Student: Which surface of pyridoxine/pyridoxamine 5'-phosphate oxidase from Streptomyces does this antibody Fv cover?

The target: MTPFGGFDSVTTSLLDDKNFATLATVNPDGGPQTSVVWYVREGDTVLISVTANRKKARNIERDPRVSLAVFDLSNPYRSAEIRGTAELLPDPDKVLPKRLSQRYLGEDPPPETASRLIVRITPERVNGFTV

The starting heavy and light chains: VH: EVQLVESGGGLVQPGGSLRLSCAASGFTFSDYYIHWVRQAPGKGLEWVASIYPKESFTSYADSVKGRFTISADTSKNTAYLQMNSLRAEDTAVYYCARRTRPFPDDDTPPQVGAYWGQGTLVTVSS VL: DIQMTQSPSSLSASVGDRVTITCRASQSIVIYLAWYQQKPGKAPKLLIYSASTLQSGVPSRFSGSRSGTDFTLTISSLQPEDFATYYCQQEGHRGTFGQGTKVEIK

Computed backbone of the complex, before any changes:
């Protein structure tokens, strides 16, 4: 099986722009759960910060299959779907929430006591769309 | 309906203290940022302090840091601004306002719009 | 802190004119910007949030747009009731304001 060969330039540009993504995870009953998230691309992966007790974190721990949809805020015909596998990584120093808050708000995040995890999405299929 | 009612304003001497209250109703108080914003006579709006009651996260403008303390009592749906070491330049109408938490990665539905109280006047004068 | 540079500080216009007010953020805030209207002796009223979304009950002659860190409030056809001061505010935790734009009707 040939591995995913990396994001093409259109998808890279879309992900490097500061858009919003919709993350789909699988519930215990097999139904979908979606939420809107901040994201950042790191190489051929996409990173999302979650608190450890959130439903999406529990869903991924049980079933790592995810789908991520992103579209251009100013042109929704510029979009991509990223299907892949998520892994939960510890983030004890909360590096990713700080990176995301700086990216989207230009500020550090509020202090919090909740544990944070990194959701690292490794793509397996990417369906890009441009008009 | 969302309502915010400020109280506790008045005349105070320089170096004095005053506590403002912001009584909130019509929403889940702990889920929203509460701001204090002031407006000196004939001047623009100036953000003063913010609190997110659920996490007790607070922020302060540099002009008030160390002198003002924002707090909240979720059992009373009320935010407070404790103002110490007051100066003439703190003279203003003080508004409290509700705003939506910045878009995070949680399941809470987006909550939009800012709601403002009518303001309470603080005059710092000898 | 993110600084919000608003221009102009004041303007005069006639009823029916198209009015444009701009606000520049000192660094990226994506779409996280609100516009307010304030009339003398009143609390500010939210017009636009998230750069371009019209608050419920606000007339459609008001619109907001964004290009990078530059944000624009437009009144397509100025009405007598639009005499007011307008402020932008970044929607982050610290919520800093622009200095305001006073709109006067000729």
């Amino acid at each position: 099986m040939t591995p995913f060969g990396g994001f093409d330039s259109v998808t890279t540009s879309l992900l490097d722009d500061k858009n919003f993504a919709t993350l789909a995870t699988v519930n215990p009953d097999g139904g979908p759960q979606t939420s809107v998230v901040w994201y950042v691309r790191e190489g051929d992966t996409v990173l999302i910060s979650v608190t450890a007790n959130r439903k999406k974190a529990r869903n991924i721990e049980r079933d790592p299959r995810v789908s991520l949809a992103v579209f251009d805020l100013s042109n929704p015909y510029r979009s991509a779907e990223i299907r892949g596998t998520a892994e939960l990584l510890p983030d004890p120093d909360k590096v990713l929430p700080k990176r995301l808050s700086q990216r989207y708000l230009g500020e550090d995040p509020p202090p919090e006591t909740a544990s944070r995890l990194i959701v690292r999405i490794t793509p397996e299929r990417v369906n890009g769309f441009t008009v | 309906e969302v309502q915010l009612v400020e109280s506790g304003g008045g005349l105070v001497q320089p170096g004095g203290s005053l506590r403002l209250s912001c009584a909130a109703s019509g929403f889940t108080f702990s889920d929203y940022y509460i701001h204090w914003v002031r407006q000196a006579p004939g001047k623009g709006l100036e953000w003063v302090a913010s609190i997110y009651p659920k996490e007790s996260f607070t922020s302060y403008a540099d002009s008030v840091k160390g002198r003002f303390t924002i707090s909240a009592d979720t059992s009373k749906n009320t935010a407070y601004l404790q103002m110490n070491s007051l100066r003439a330049e703190d003279t203003a109408v003080y508004y409290c306002a509700r705003r939506t938490r910045p878009f995070p990665d949680d399941d809470t539905p987006p909550q939009v719009g800012a709601y403002w109280g009518q303001g309470t006047l603080v005059t710092v004068s000898s | 802190d993110i600084q919000m540079t608003q221009s102009p500080s004041s303007l005069s216009a006639s009823v029916g004119d198209r009015v444009t007010i701009t606000c520049r953020a000192s660094q990226s805030i994506v779409i996280y910007l609100a516009w307010y209207q304030q009339k003398p002796g009143k609390a500010p009223k939210l017009l636009i949030y998230s750069a371009s979304t019209l608050q419920s009950g606000v007339p459609s002659r008001f619109s907001g747009s964004r290009s990078g860190t530059d944000f624009t409030l437009t009144i397509s056809s100025l009405q007598p009731e639009d005499f007011a001061t307008y402020y932008c505010q970044q929607e982050g935790h610290r919520g800093t304001f622009g200095q305001g734009t006073k709109v006067e009707i000729k």

Tutor: It covers a hydrophobic patch around Phe20, Trp38 and Leu105, an acidic, proline-rich loop from Gly106 onward, and basic residues including Arg54. All structures and outcomes here come from computer prediction, not experiment. Numbering is sequential along each chain; antibody residues are marked heavy or light, and the rest are the target's. Each mutant is compared with the reference, the best design so far.

Student: Is light Val30Gln + light Gly92Arg good or bad for binding? The valine rests against Lys18 and Tyr104, while the glycine grazes Leu105 and Glu107.

Tutor: Very bad, by prediction, so the starting design remains the reference. No reliable pose emerges, and the blame can't be divided between the substitutions.

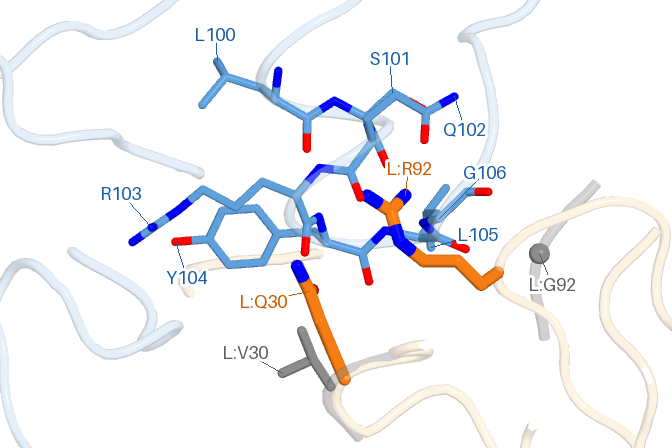
Light Val30Gln + light Gly92Arg is overlaid on the reference pose near Tyr104 and Leu105, with old side chains gray, new ones orange and target residues blue. Only one of the repeated predictions is pictured each time, with dashes for its possible hydrogen bonds; the text counts only contacts that most of the models share.

Student: Does heavy Asp106Glu + light His93Glu favour or disfavour binding? The aspartate brushes Arg54; the histidine touches Pro110 and has a backbone hydrogen bond to Glu107.

Tutor: It is predicted to disfavour binding. Those contacts all persist, so they don't explain it. Perhaps light Glu93 is repelled by the acidic loop, but its effect isn't isolated.

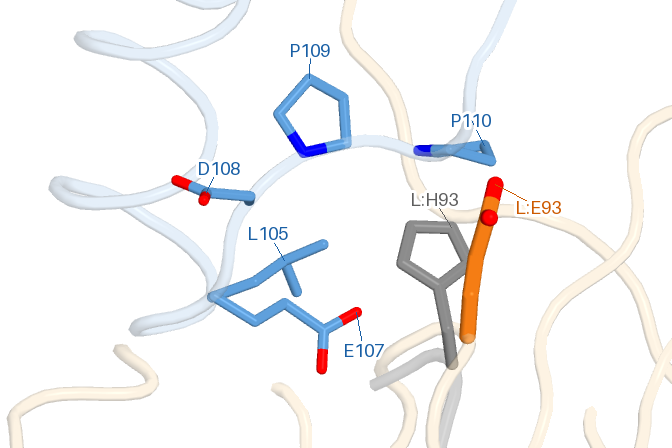
Light His93Glu is shown beside Glu107, Asp108 and Pro110.

Student: Light Arg94 also has a backbone hydrogen bond to Glu107. Would light Arg94Gly make binding worse or better?

Tutor: Far worse, as modelled. The bond disappears, and a new salt bridge from heavy Asp106 to Arg54 doesn't compensate. Glycine may leave light CDR3 too flexible to hold its backbone in place.

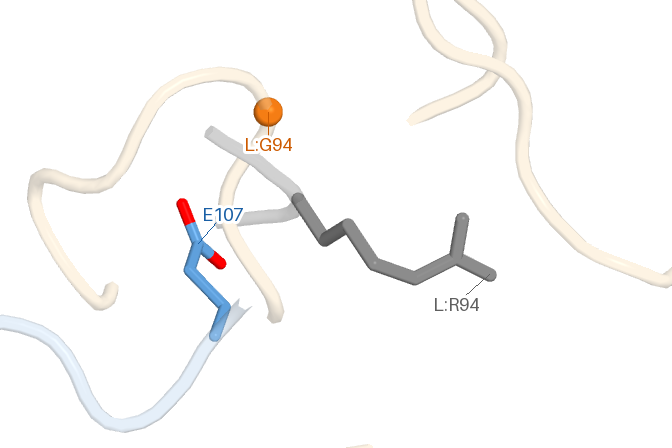
Light Arg94Gly is shown with Glu107.

Student: Tighter or looser after light Gly92Leu, where the glycine skims Leu105 and Glu107?

Tutor: Much looser, the prediction says, with no dependable pose. There is probably no room for leucine, or the loop needs a backbone shape that glycine allows.

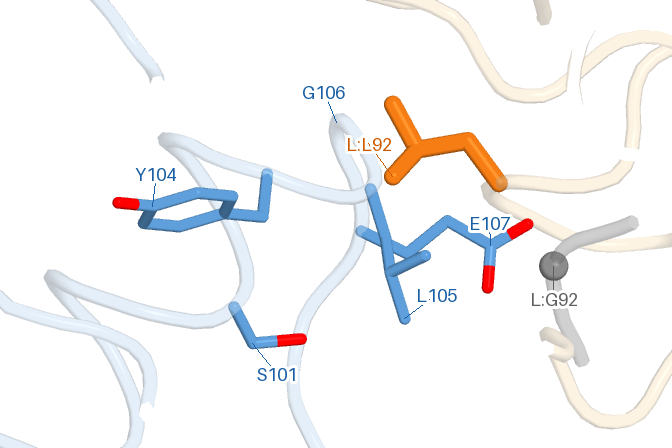
Light Gly92Leu is overlaid on the reference pose near Leu105 and Glu107.

Student: Light Tyr32, in CDR1, contacts Phe20, Trp38, Tyr104 and Leu105, and hydrogen-bonds to Trp38. Is light Tyr32Leu good or bad?

Tutor: Very bad for predicted binding. Leucine keeps only Phe20 and Leu105. The patch seems to need more than hydrophobicity: tyrosine offers both a broad ring and a hydroxyl.

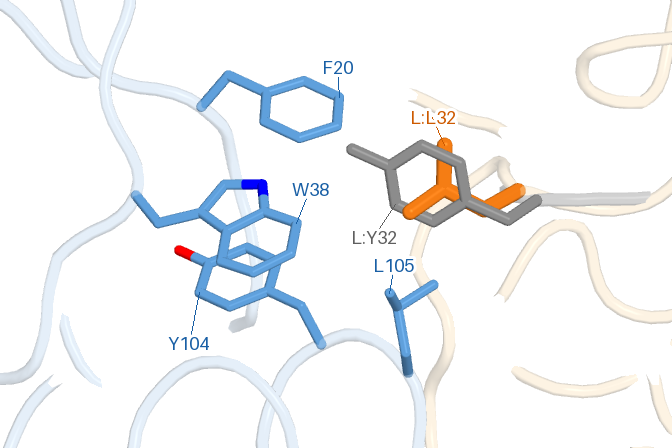
Light Tyr32Leu is shown among Phe20, Trp38, Tyr104 and Leu105.

Student: Does light Val30Tyr favour binding, putting a ring where valine meets Lys18 and Tyr104?

Tutor: It strongly disfavours computed binding. Without a trustworthy pose the reason is uncertain, but the site may only fit a compact side chain.

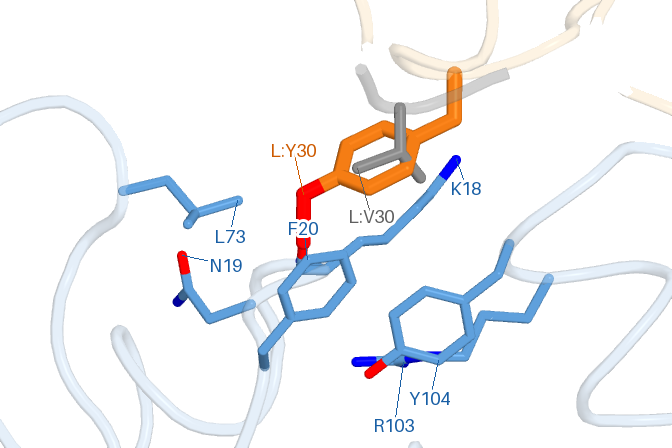
Light Val30Tyr is shown near Lys18, Phe20 and Tyr104.

Student: Would heavy Phe57Tyr + light His93Tyr be worse or better? The phenylalanine, in CDR2, lies against Pro111, and the histidine against Pro110.

Tutor: Better, by prediction, and this mutant becomes the reference. Heavy Tyr57 spans Pro110, Pro111 and Glu112 and hydrogen-bonds to the Thr113 backbone. Light Tyr93 keeps the backbone bond and covers Leu105, Glu107, Pro109 and Pro110. Aromatic rings stack well on prolines, which may explain the gain, though neither substitution can be credited alone.

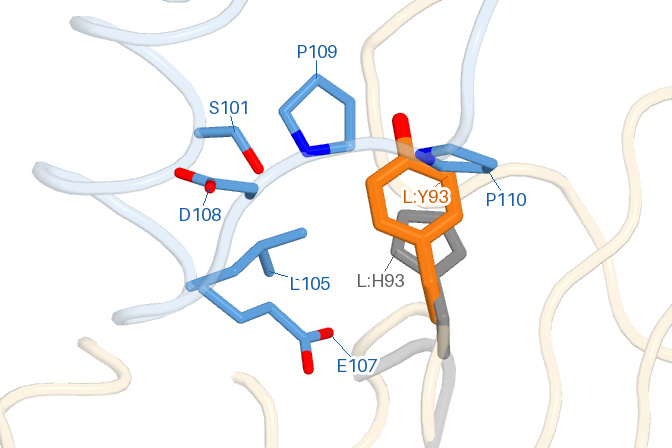
Light His93Tyr is shown with Leu105, Glu107, Pro109 and Pro110.

Student: Tighter or looser with light Gly92Glu, given the glycine's faint contact with Leu105 and Glu107?

Tutor: Much looser is the expectation, and no convincing pose forms. Basic, hydrophobic and acidic replacements have all appeared in failing mutants, suggesting a problem of space or backbone shape rather than charge.

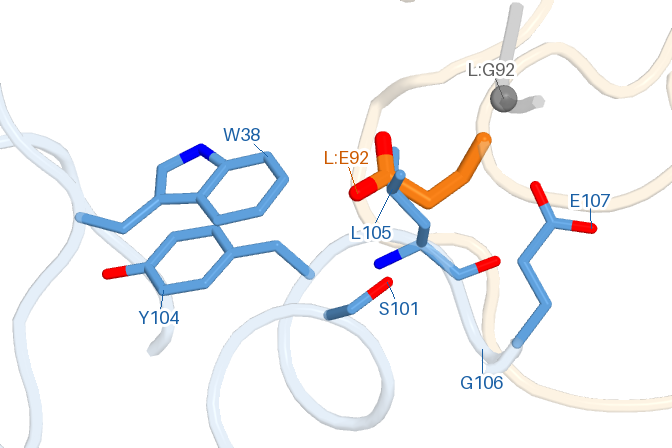
Light Gly92Glu is overlaid on the reference pose near Trp38, Leu105 and Glu107.

Student: Heavy Asp107, in CDR3, forms a salt bridge with Arg54. Is heavy Asp107Asn good or bad?

Tutor: Good for modelled binding, so it joins the reference. Asparagine gives up the bridge and settles against Val36. Heavy Pro102 now touches Trp38, heavy Pro104 makes a backbone-to-backbone hydrogen bond with it, and heavy Glu55 reaches Thr113. Losing the charge may free the loop to sit more snugly.

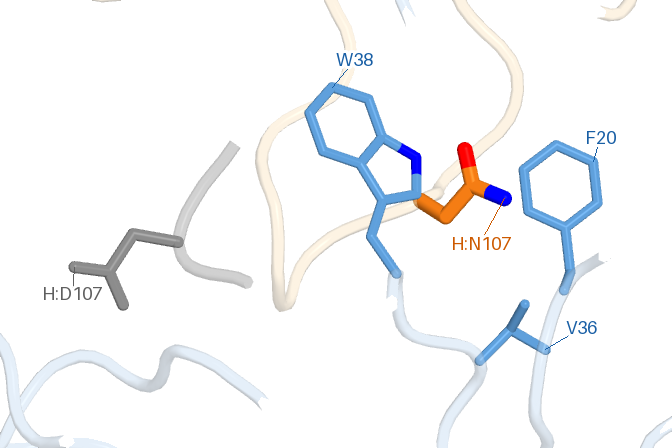
Heavy Asp107Asn is shown near Phe20, Val36 and Trp38, with the old binder overlaid on the new pose.

Student: Does heavy Phe103Tyr + light Gln27Lys favour or disfavour binding? The phenylalanine now only grazes Trp38, Glu112 and Arg116, and the glutamine Gly106.

Tutor: It favours predicted binding, and both are carried forward. Heavy Tyr103 leans on Glu112 and light Lys27 on Gly106. Heavy Pro104 also gains Ser49, and light Tyr93 hydrogen-bonds to Ser101. A hydroxyl and a positive charge plausibly suit the acidic loop, but their separate effects are unknown.

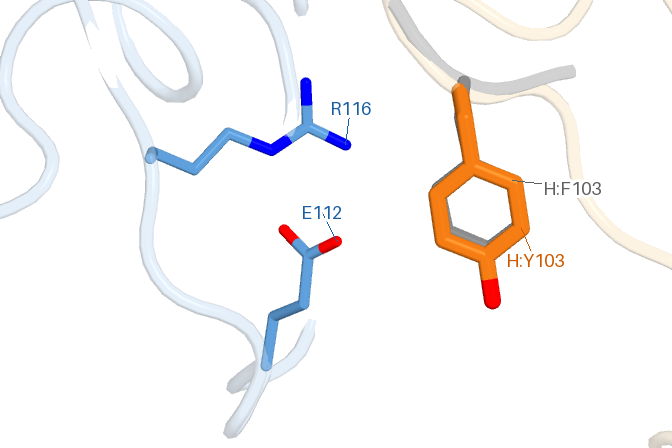
Heavy Phe103Tyr is shown with Glu112 and Arg116.

Student: Heavy Glu55 touches Glu112 and hydrogen-bonds to both the backbone and side chain of Thr113. Would heavy Glu55Tyr be worse or better?

Tutor: Worse, as computed. Tyrosine finds no stable contact, and heavy Tyr57 loses Pro111. A bulky ring probably can't reproduce the carboxylate's hydrogen bonds.

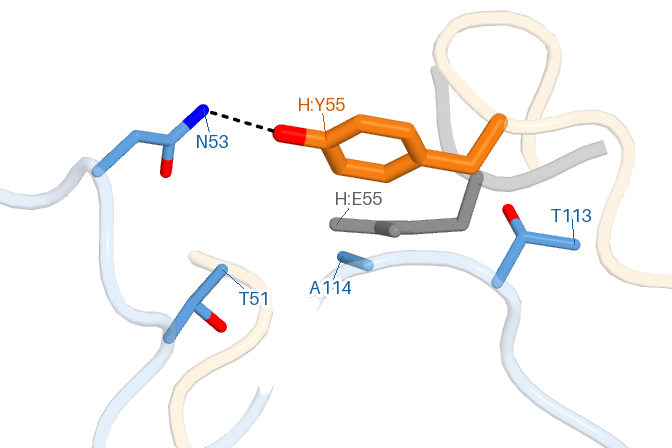
Heavy Glu55Tyr is shown near Thr51 and Thr113, with the old binder overlaid on the new pose.

Student: Tighter or looser after heavy Asn107Ala + light Ile29Gln? The asparagine sits on Val36, and the isoleucine hardly reaches Tyr104 and Leu105.

Tutor: Much looser, by prediction. Yet alanine touches Val36 and Val37, while glutamine contacts Tyr104 through Gly106 and hydrogen-bonds to the Gln102 backbone. Meanwhile heavy Glu55, heavy Pro102 and heavy Tyr103 lose contacts. Either original residue may support its loop's shape, so local gains could cost fit elsewhere.

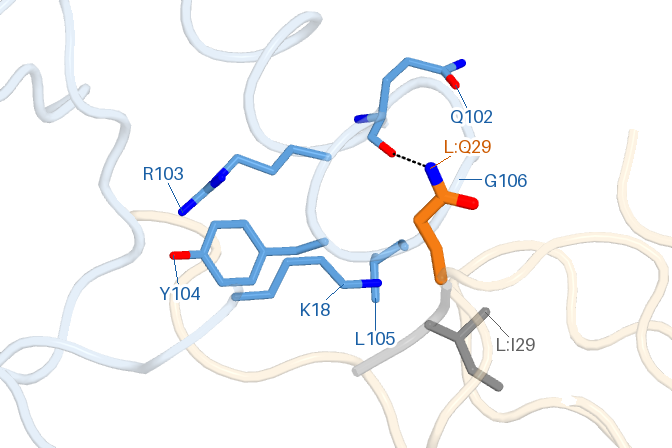
Light Ile29Gln is shown with Gln102, Tyr104, Leu105 and Gly106.

Student: Heavy Pro104 nestles among Trp38, Ser49, Pro97 and Arg116, with that backbone bond to Trp38. Is heavy Pro104Thr good or bad?

Tutor: Bad for expected binding. The pose shifts, threonine merely brushes Arg54, and heavy Glu55 loses its bonds to Thr113. Proline's rigid ring likely holds CDR3 in a shape that fits.

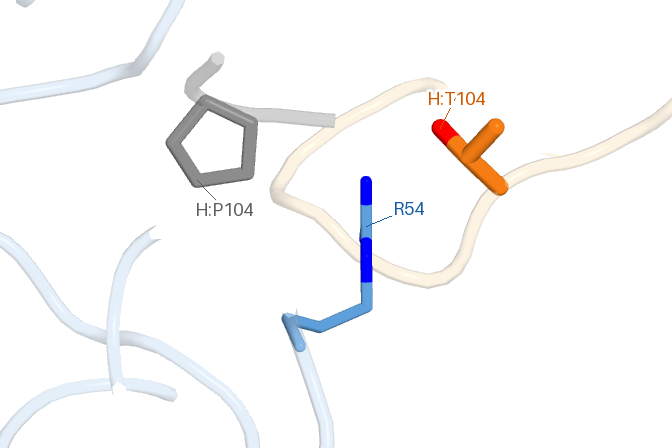
Heavy Pro104Thr is shown near Arg54, with the old binder overlaid on the new pose.

Student: Does heavy Glu55Arg favour binding, reversing the charge that sits by Glu112 and Thr113?

Tutor: It strongly disfavours it in the prediction. The binder moves, arginine only skims Thr51, Thr113 and Ala114, and heavy Tyr57 leaves Pro110 and Pro111. As with tyrosine, the Thr113 bonds vanish, so accepting them seems to matter more than complementing Glu112's charge.

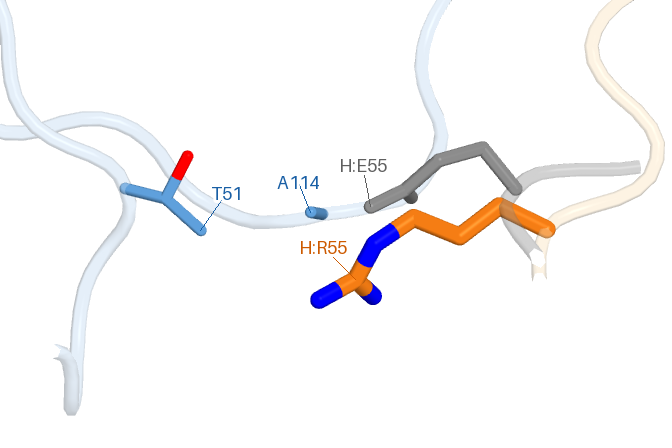
Heavy Glu55Arg is shown near Thr51 and Ala114, with the old binder overlaid on the new pose.

Student: Would light Ile29Tyr + light Tyr93Lys be worse or better? The isoleucine grazes Tyr104 and Leu105; light Tyr93 bonds to Ser101 and covers Leu105 and Glu107 through Pro110.

Tutor: Worse, as modelled. Light Tyr29 reaches Leu105 and Gly106, but lysine retains only Glu107, and heavy Glu55 loses its Thr113 bonds. Removing the ring from the prolines is a plausible cause, though either substitution could contribute.

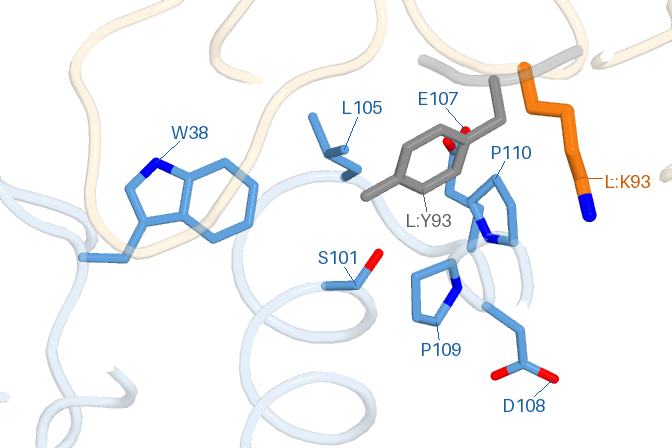
Light Tyr93Lys is shown with Ser101, Glu107, Pro109 and Pro110.

Student: Which design comes out best overall?

Tutor: The one carrying heavy Phe57Tyr + heavy Phe103Tyr + heavy Asp107Asn + light Gln27Lys + light His93Tyr. It is predicted to bind far better than the start, with a confidently modelled interface.

Its sequence: VH: EVQLVESGGGLVQPGGSLRLSCAASGFTFSDYYIHWVRQAPGKGLEWVASIYPKESYTSYADSVKGRFTISADTSKNTAYLQMNSLRAEDTAVYYCARRTRPYPDDNTPPQVGAYWGQGTLVTVSS VL: DIQMTQSPSSLSASVGDRVTITCRASKSIVIYLAWYQQKPGKAPKLLIYSASTLQSGVPSRFSGSRSGTDFTLTISSLQPEDFATYYCQQEGYRGTFGQGTKVEIK

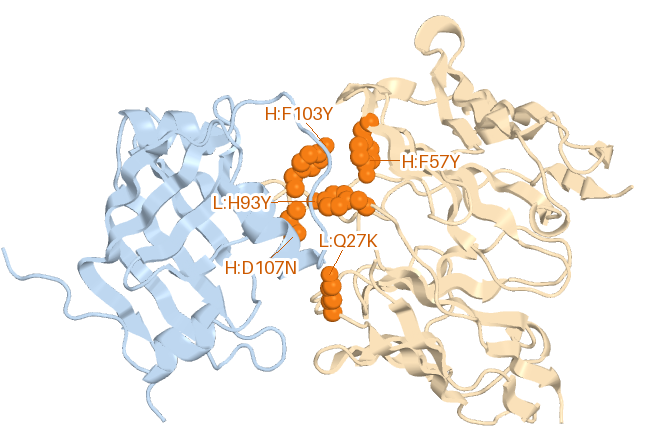
The whole final complex shows the target in pale blue, the binder in pale orange and the changed side chains as orange spheres.

Student: So what does this target want from a binder?

Tutor: The predictions favour tyrosines at heavy 57 and light 93 along the proline-rich loop, with a hydrogen-bond acceptor, heavy Glu55, facing Thr113. On the hydrophobic patch they favour aromatic light Tyr32 and compact light Val30. In heavy CDR3 they prefer rigid heavy Pro104 and neutral heavy Asn107, while heavy Asp105, never varied, bridges to Arg54 and Arg116. Heavy Tyr103 and light Lys27 are supported only as a pair.

They argue against replacing light Gly92 with a large residue, putting glycine at light 94, or placing a ring or positive charge at heavy 55. Be wary, too, of new local contacts that cost established ones elsewhere.